# Mutations in a minibinder against a Stomatobaculum GGDEF domain-containing protein

The target is a GGDEF domain-containing protein from Stomatobaculum.

Target sequence: MRRAAHADAFLKVKNRNAMEAHRRALMKRNAPRSVGVVYLDLNGLKQTNDRYGHKAGDRLLQRAVNFFAAYFPREHIYRAGGDEFVILESGLQEASFSARVRNLRKALKAHTAPQAAMGAAWRAREGLIQEALDEADAEMYRDKNGAGRFRGTKKQKQI

Starting binder sequence: SEKEIIEKLIEIIQEIIQELFKKEEKAVEKAEKGDKEAEKEAKKLAKEISFLLEILLKLFDLA

In silico complex, binder last:
Amino acid sequence: MRRAAHADAFLKVKNRNAMEAHRRALMKRNAPRSVGVVYLDLNGLKQTNDRYGHKAGDRLLQRAVNFFAAYFPREHIYRAGGDEFVILESGLQEASFSARVRNLRKALKAHTAPQAAMGAAWRAREGLIQEALDEADAEMYRDKNGAGRFRGTKKQKQI
Amino acid sequence: SEKEIIEKLIEIIQEIIQELFKKEEKAVEKAEKGDKEAEKEAKKLAKEISFLLEILLKLFDLA
């Protein structure tokens, strides 16, 4: 029961409940330990479900998670929503985290990669995780709209 | 075939990276407790992981 409350059994990653519990723990402890956040929004899940059925959408999700897991430990990946994922890294130095983010960003440009928007942020203290989440989310949102999928939506063009 | 060899190399490198993730996590946990040798190890592992990820990216381009 406890594992079902904190895990996505299908994708074998942690779920939103686990992410929120972890965030609260980090904010309460506020140790001088870094936190790195990667926010990811998988493109095309609804379209895949609509066109090819839910089994095809499930395969897309599994393929995307396996792809992300090549760059960050699977145990650090959280499914925050239907097509949203968050990666939380504790204790990595900024340079190490940034290098891994760059590697994933480059990998996501490949035609064979899952199509996903991405944002990332790093903070020197774990209690600043909400700031990191907000910054990563904002960057991910800009990436999503700057890739040309939605033209004329909100303020992405001023960037 | 060349493609099959490249795909096997990708698989091997991915397995190595997964093992290095485990070692890195342990080193980071010890470093947080003040173990300075573990801090050096964590930095070394992070560099090794980054190097292997760059190689992996190049292999994906070849496959």

All structures and binding changes described here are computed predictions, not measurements.

## E24Y

The E24Y mutant is predicted to bind much more weakly than the parent sequence. In the binder's first helix, E24 lies against target L92 and forms a salt bridge with target R100. The mutant has no reliable placement, possibly because tyrosine gives up that charge pairing.

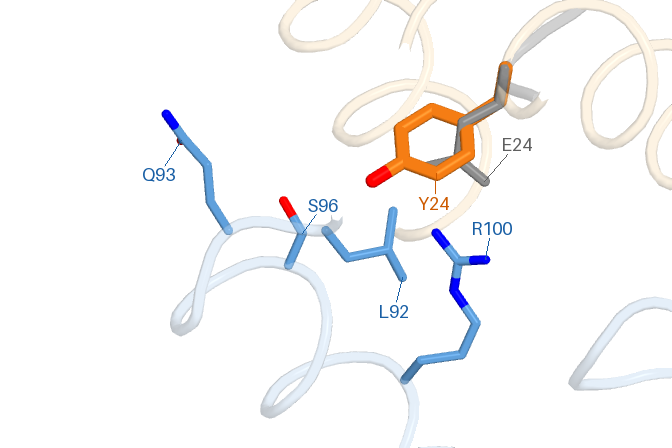
E24Y, overlaid on the parent pose, with the old side chain in gray, the new one in orange and target L92, Q93, S96 and R100 in blue. Each close-up shows one of several predicted models, with close polar atoms joined by dashes; the text follows the consensus of the predictions, so the two can differ.

## V28Q+K43T

Together, V28Q+K43T weaken predicted binding sharply. Binder V28 rests on target loop residue G91, while K43, in the second helix, meets target Q93. One side chain becomes longer and polar, the other shorter. The resulting complex is uncertain, and the two effects cannot be separated.

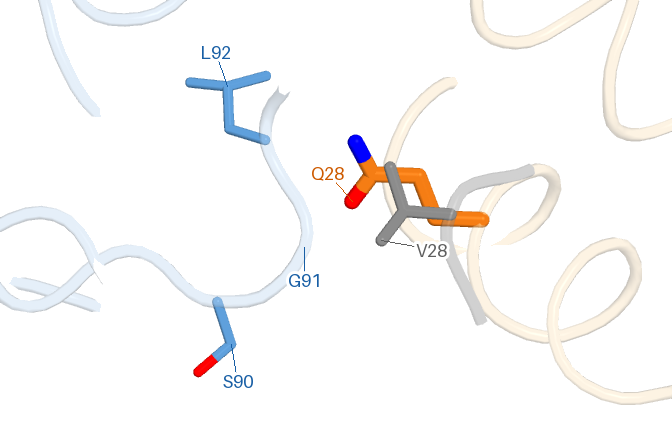
V28Q beside target S90, G91 and L92.

## I49V+L57E

I49V+L57E is predicted to bind far more weakly. Binder I49 lies against target R100, and L57 against K106 and A107 on the same target helix. Both mutations remove hydrophobic surface, and either could explain why no convincing pose emerges.

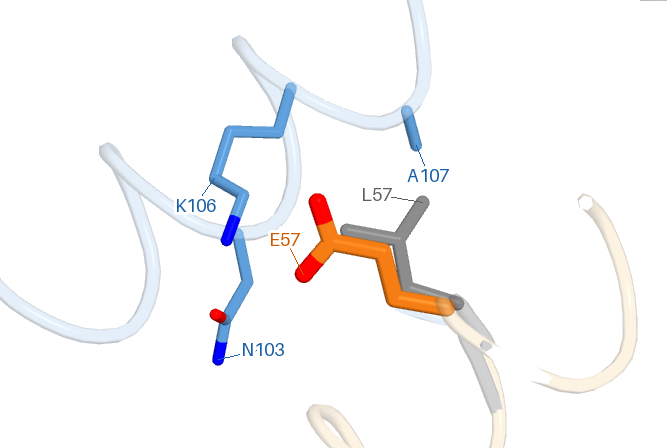
L57E, overlaid on the parent pose, near target N103, K106 and A107.

## L56A

With L56A, the binder is expected to bind more weakly. L56 makes no consistent target contact, so the interface does not explain the loss or the uncertain pose. The leucine may support the binder's own fold.

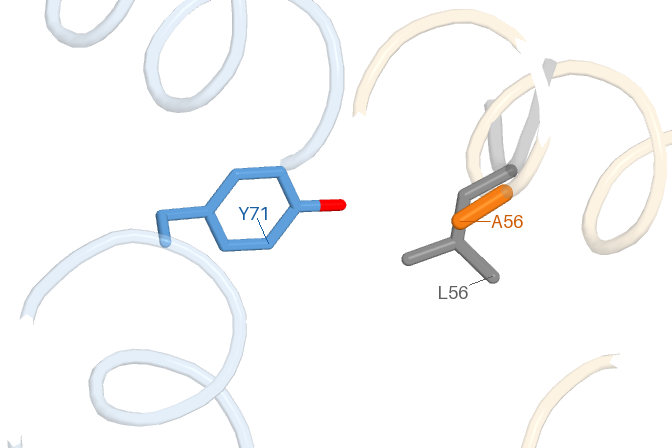
L56A near target Y71.

## V28R

V28R is predicted to bind much more weakly. A long, charged side chain replaces the compact valine against target G91, and the binder has no dependable placement. As with the earlier glutamine, it may be a poor match for close packing against this loop.

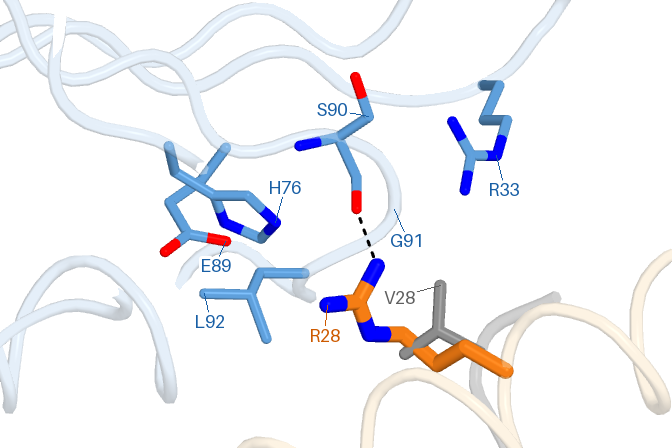
V28R among target R33, H76, E89, S90, G91 and L92.

## E32D+I49P

Predicted binding falls steeply with E32D+I49P. Binder E32 touches target R33 and pairs with its charge, which a shorter aspartate may struggle to reach. Proline at 49 could disrupt the helix facing target R100. With both changed and the pose unresolved, neither can be singled out.

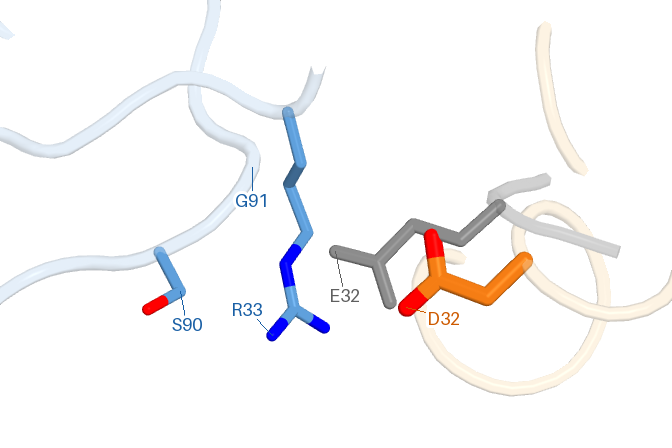
E32D, overlaid on the parent pose, near target R33, S90 and G91.

## F21V

The F21V mutant is expected to bind far more weakly. Binder F21 nestles among target A70, Y71, F72, P73 and R100. Valine is probably too small to cover this broad patch, and the mutant finds no well-defined position.

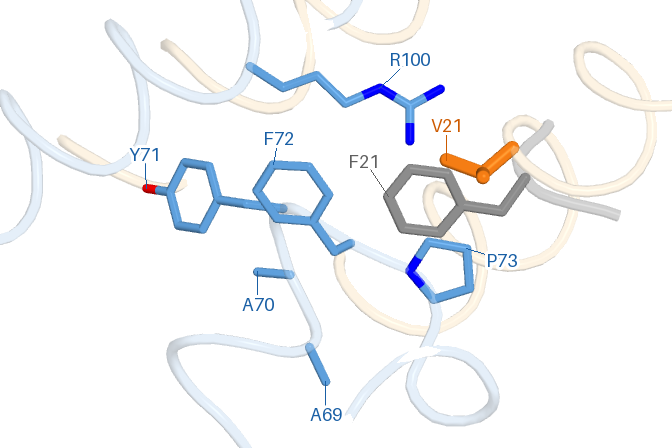
F21V with target A69, A70, Y71, F72, P73 and R100.

## L53D

L53D is predicted to bind more weakly. Binder L53 sits against target Y71 and N103, whereas the mutant cannot be placed with confidence. A negative charge may be costly here, since it would have to shed water without a compensating partner.

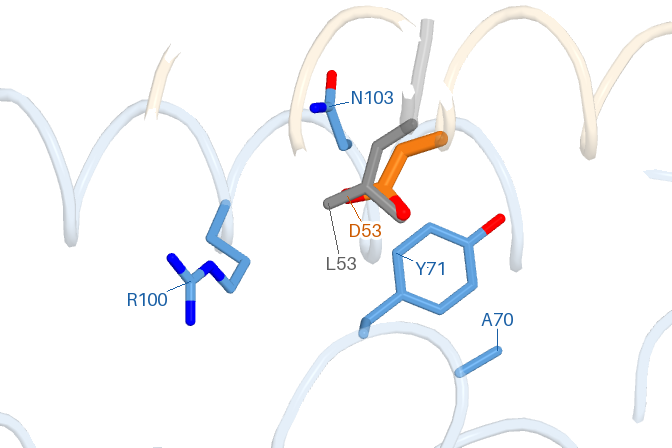
L53D facing target A70, Y71, R100 and N103.

## E24A

For E24A, the prediction is much weaker binding, with no settled pose. Alanine can neither form the salt bridge to target R100 nor reach as far toward L92. Since both a large and a small replacement fail, the missing charge is a plausible common cause.

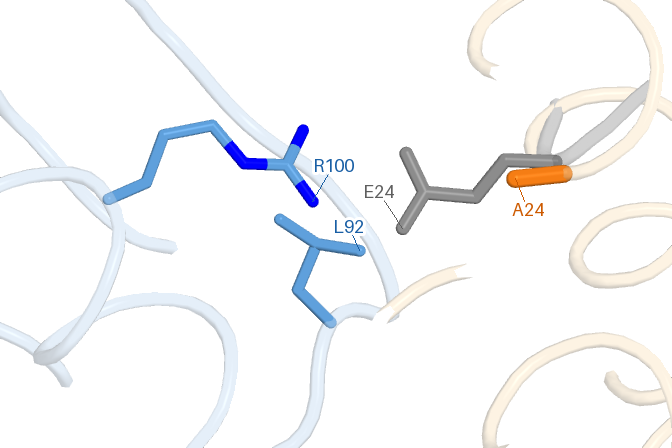
E24A, overlaid on the parent pose, near target L92 and R100.

## Q18E

Q18E is predicted to bind much more tightly. Binder Q18 hydrogen-bonds to the backbone of target A69, while E18 has no lasting target contact, so the contacts do not explain the gain. Extra negative charge might suit this lysine- and arginine-rich target. The mutant becomes the parent sequence.

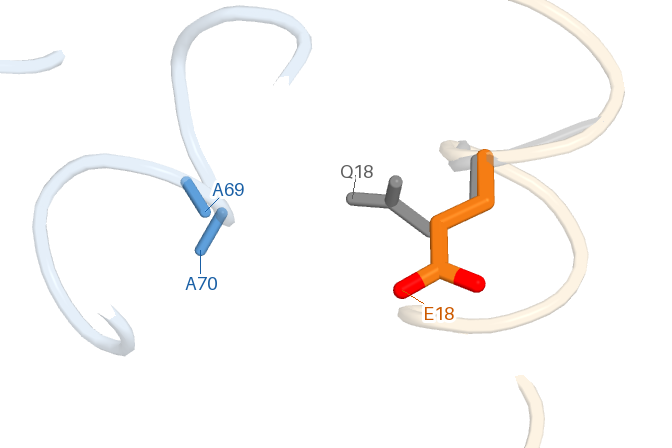
Q18E beside target A69 and A70.

## L53Q

Adding L53Q makes predicted binding tighter. Binder Q53 keeps leucine's contacts with target Y71 and N103, and adds hydrogen bonds to N103 and the backbone of A70 and Y71. Unlike aspartate, its neutral amide can donate hydrogen bonds as well as accept them, which probably suits this site. Binder F60 also comes to rest on target F67. L53Q is carried forward.

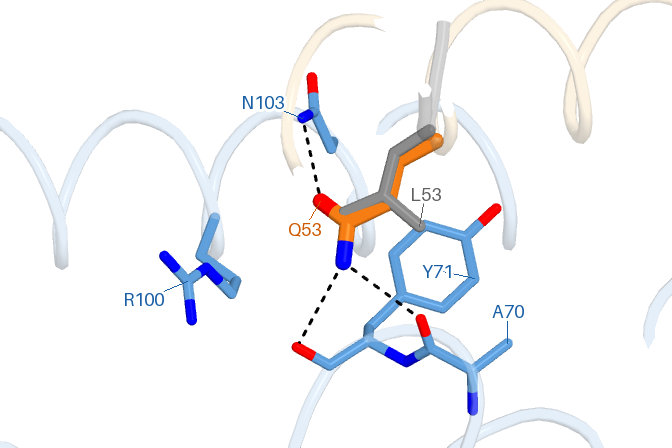
L53Q with target A70, Y71, R100 and N103.

## E24M

The E24M mutant is predicted to bind more weakly than the new parent sequence. The binder adopts a different pose, with M24 against target S96 in place of the L92 contact and R100 salt bridge. Again, the glutamate's charge seems to help position the binder.

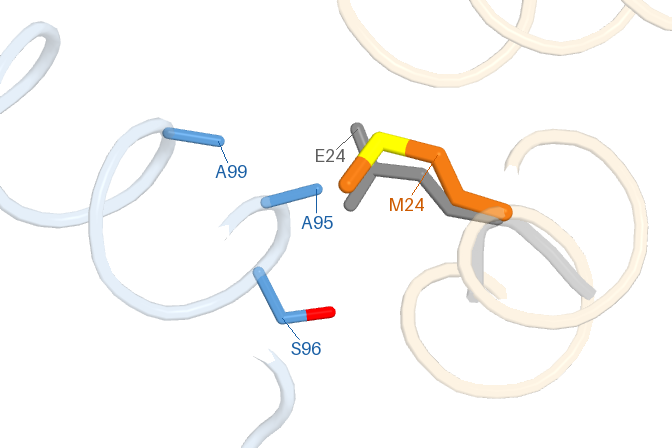
E24M, with the parent binder overlaid on the new pose, near target A95, S96 and A99.

## S50N

S50N leaves predicted binding essentially unchanged. Serine and asparagine at this second-helix position both hydrogen-bond to target N103, so either small polar residue appears adequate. The parent sequence keeps S50.

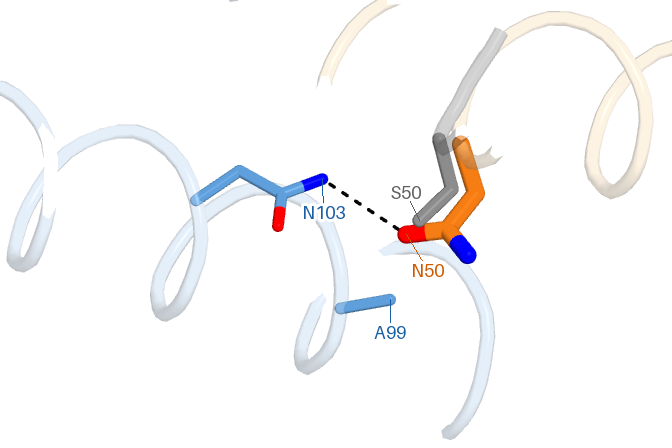
S50N near target A99 and N103.

## I49Y

With I49Y, the binder is predicted to bind far more weakly. Tyrosine only grazes target R100, where isoleucine fitted closely. Binder E24 loses target L92, and Q53 loses its packing against N103 and its bond to the Y71 backbone. Binder E25 also approaches the like-charged target E89. The ring seems to unsettle the surrounding interface.

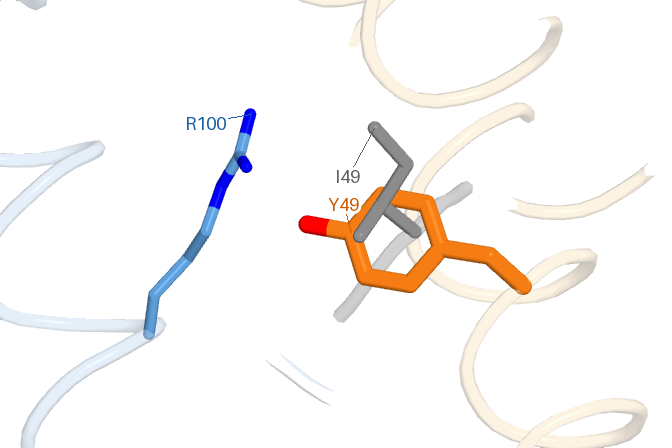
I49Y beside target R100.

## Q53E

Q53E is expected to bind much more weakly. Glutamate still touches target Y71 and N103 and hydrogen-bonds to N103, but the backbone bonds to A70 and Y71 disappear. Binder F21 also loses target A70. Like aspartate, charged glutamate has no side-chain hydrogen to offer backbone carbonyls, which likely accounts for the loss.

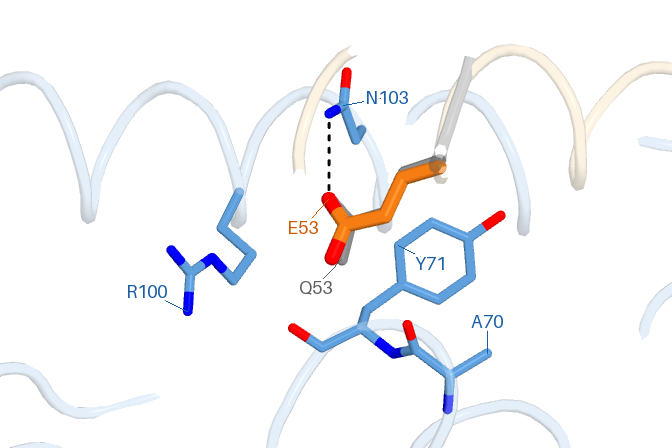
Q53E facing target A70, Y71, R100 and N103.

## V28A

Predicted binding is weaker with V28A. Alanine no longer holds the contact with target G91, and binder E24 loses its contact with L92. Alongside the longer polar replacements, this suggests that the loop suits a nonpolar side chain of about valine's size.

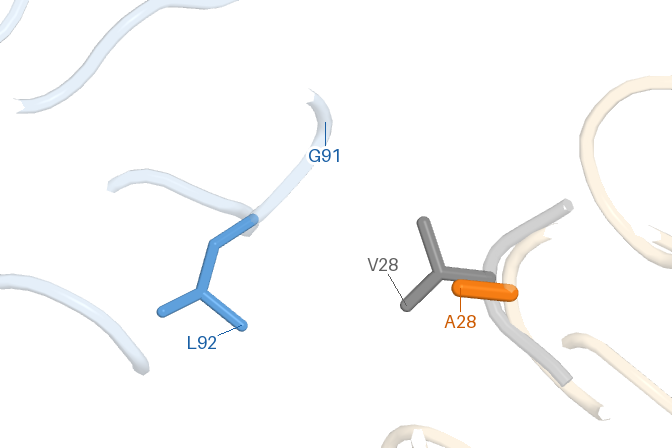
V28A near target G91 and L92.

## I17D+S50Q

The I17D+S50Q mutant is predicted to bind far more weakly. Binder I17 only brushes target A70, while S50 hydrogen-bonds to target N103. Aspartate might disturb the binder's hydrophobic packing, or glutamine might be too long where serine and asparagine fit. No reliable pose emerges, and either mutation could be responsible.

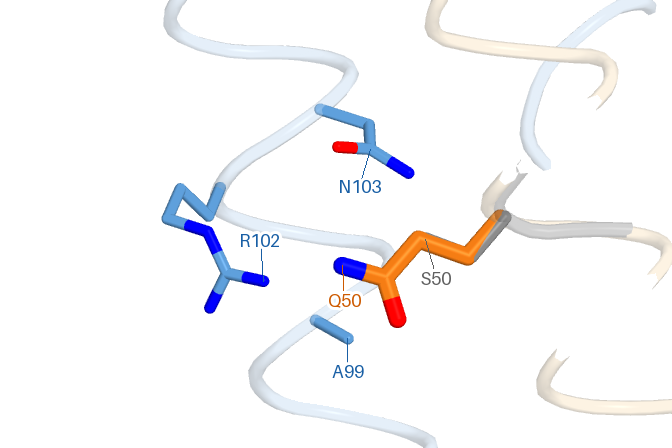
S50Q, overlaid on the parent pose, near target A99, R102 and N103.

## E32W+E39K

E32W+E39K is predicted to bind more tightly. Binder W32 gives up the salt bridge to target R33 but spreads across the A31, P32 and R33 loop, while binder E29 takes over the charge pairing. K39, like E39 before it, only skims target Q93. The broader packing is a plausible explanation, but neither mutation is tested alone. Both are kept.

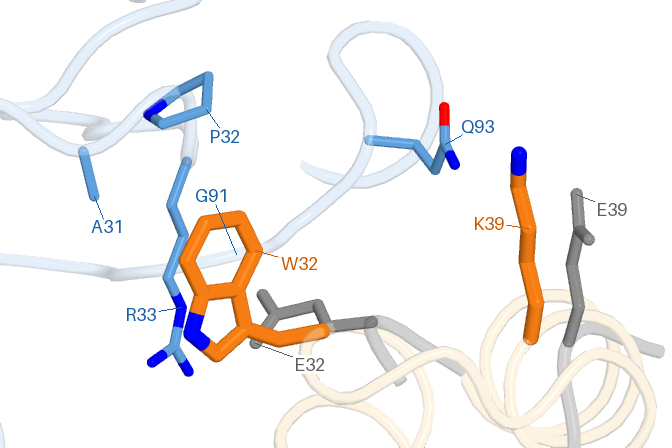
E32W+E39K with target A31, P32, R33, G91 and Q93.

## The resulting design

The best design carries Q18E+E32W+E39K+L53Q. It has a confidently modelled interface and is predicted to bind much more tightly than the starting binder.

Final binder sequence: SEKEIIEKLIEIIQEIIEELFKKEEKAVEKAWKGDKEAKKEAKKLAKEISFLQEILLKLFDLA

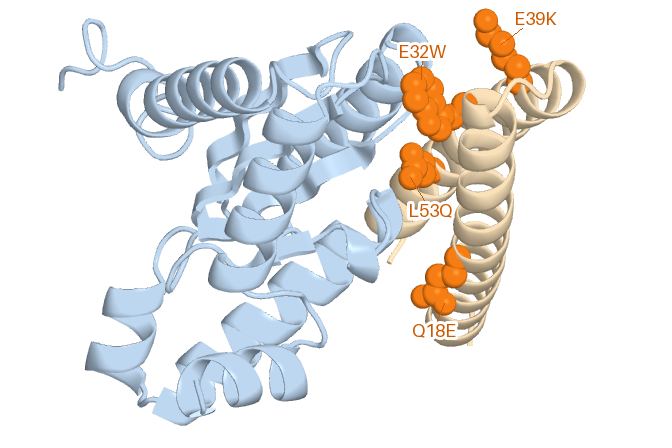
The final complex, with the target in pale blue, the binder in pale orange and the mutated side chains as orange spheres.

## What this target wants from a binder

On the binder's first helix, the predictions favor a large aromatic at 21 against target A70 to P73 and R100, glutamate at 24 paired with R100, and valine at 28 against G91. They also favor glutamate over glutamine at 18, for reasons the contacts leave open. W32 covers target A31 to R33, with E29 supplying the salt bridge, although its advantage is seen only together with K39.

On the second helix, they favor isoleucine at 49 against target R100, serine or asparagine at 50 for N103, and glutamine at 53 to bond with N103 and the backbone of A70 and Y71. Binder K43, L57 and F60 complete the interface against target Q93, K106 and A107, and F67 respectively, but their individual contributions are untested.

The predictions argue against removing the charge at 24, shrinking F21 or L56, moving far from valine's size at 28, placing tyrosine at 49, or putting an acidic side chain at 53.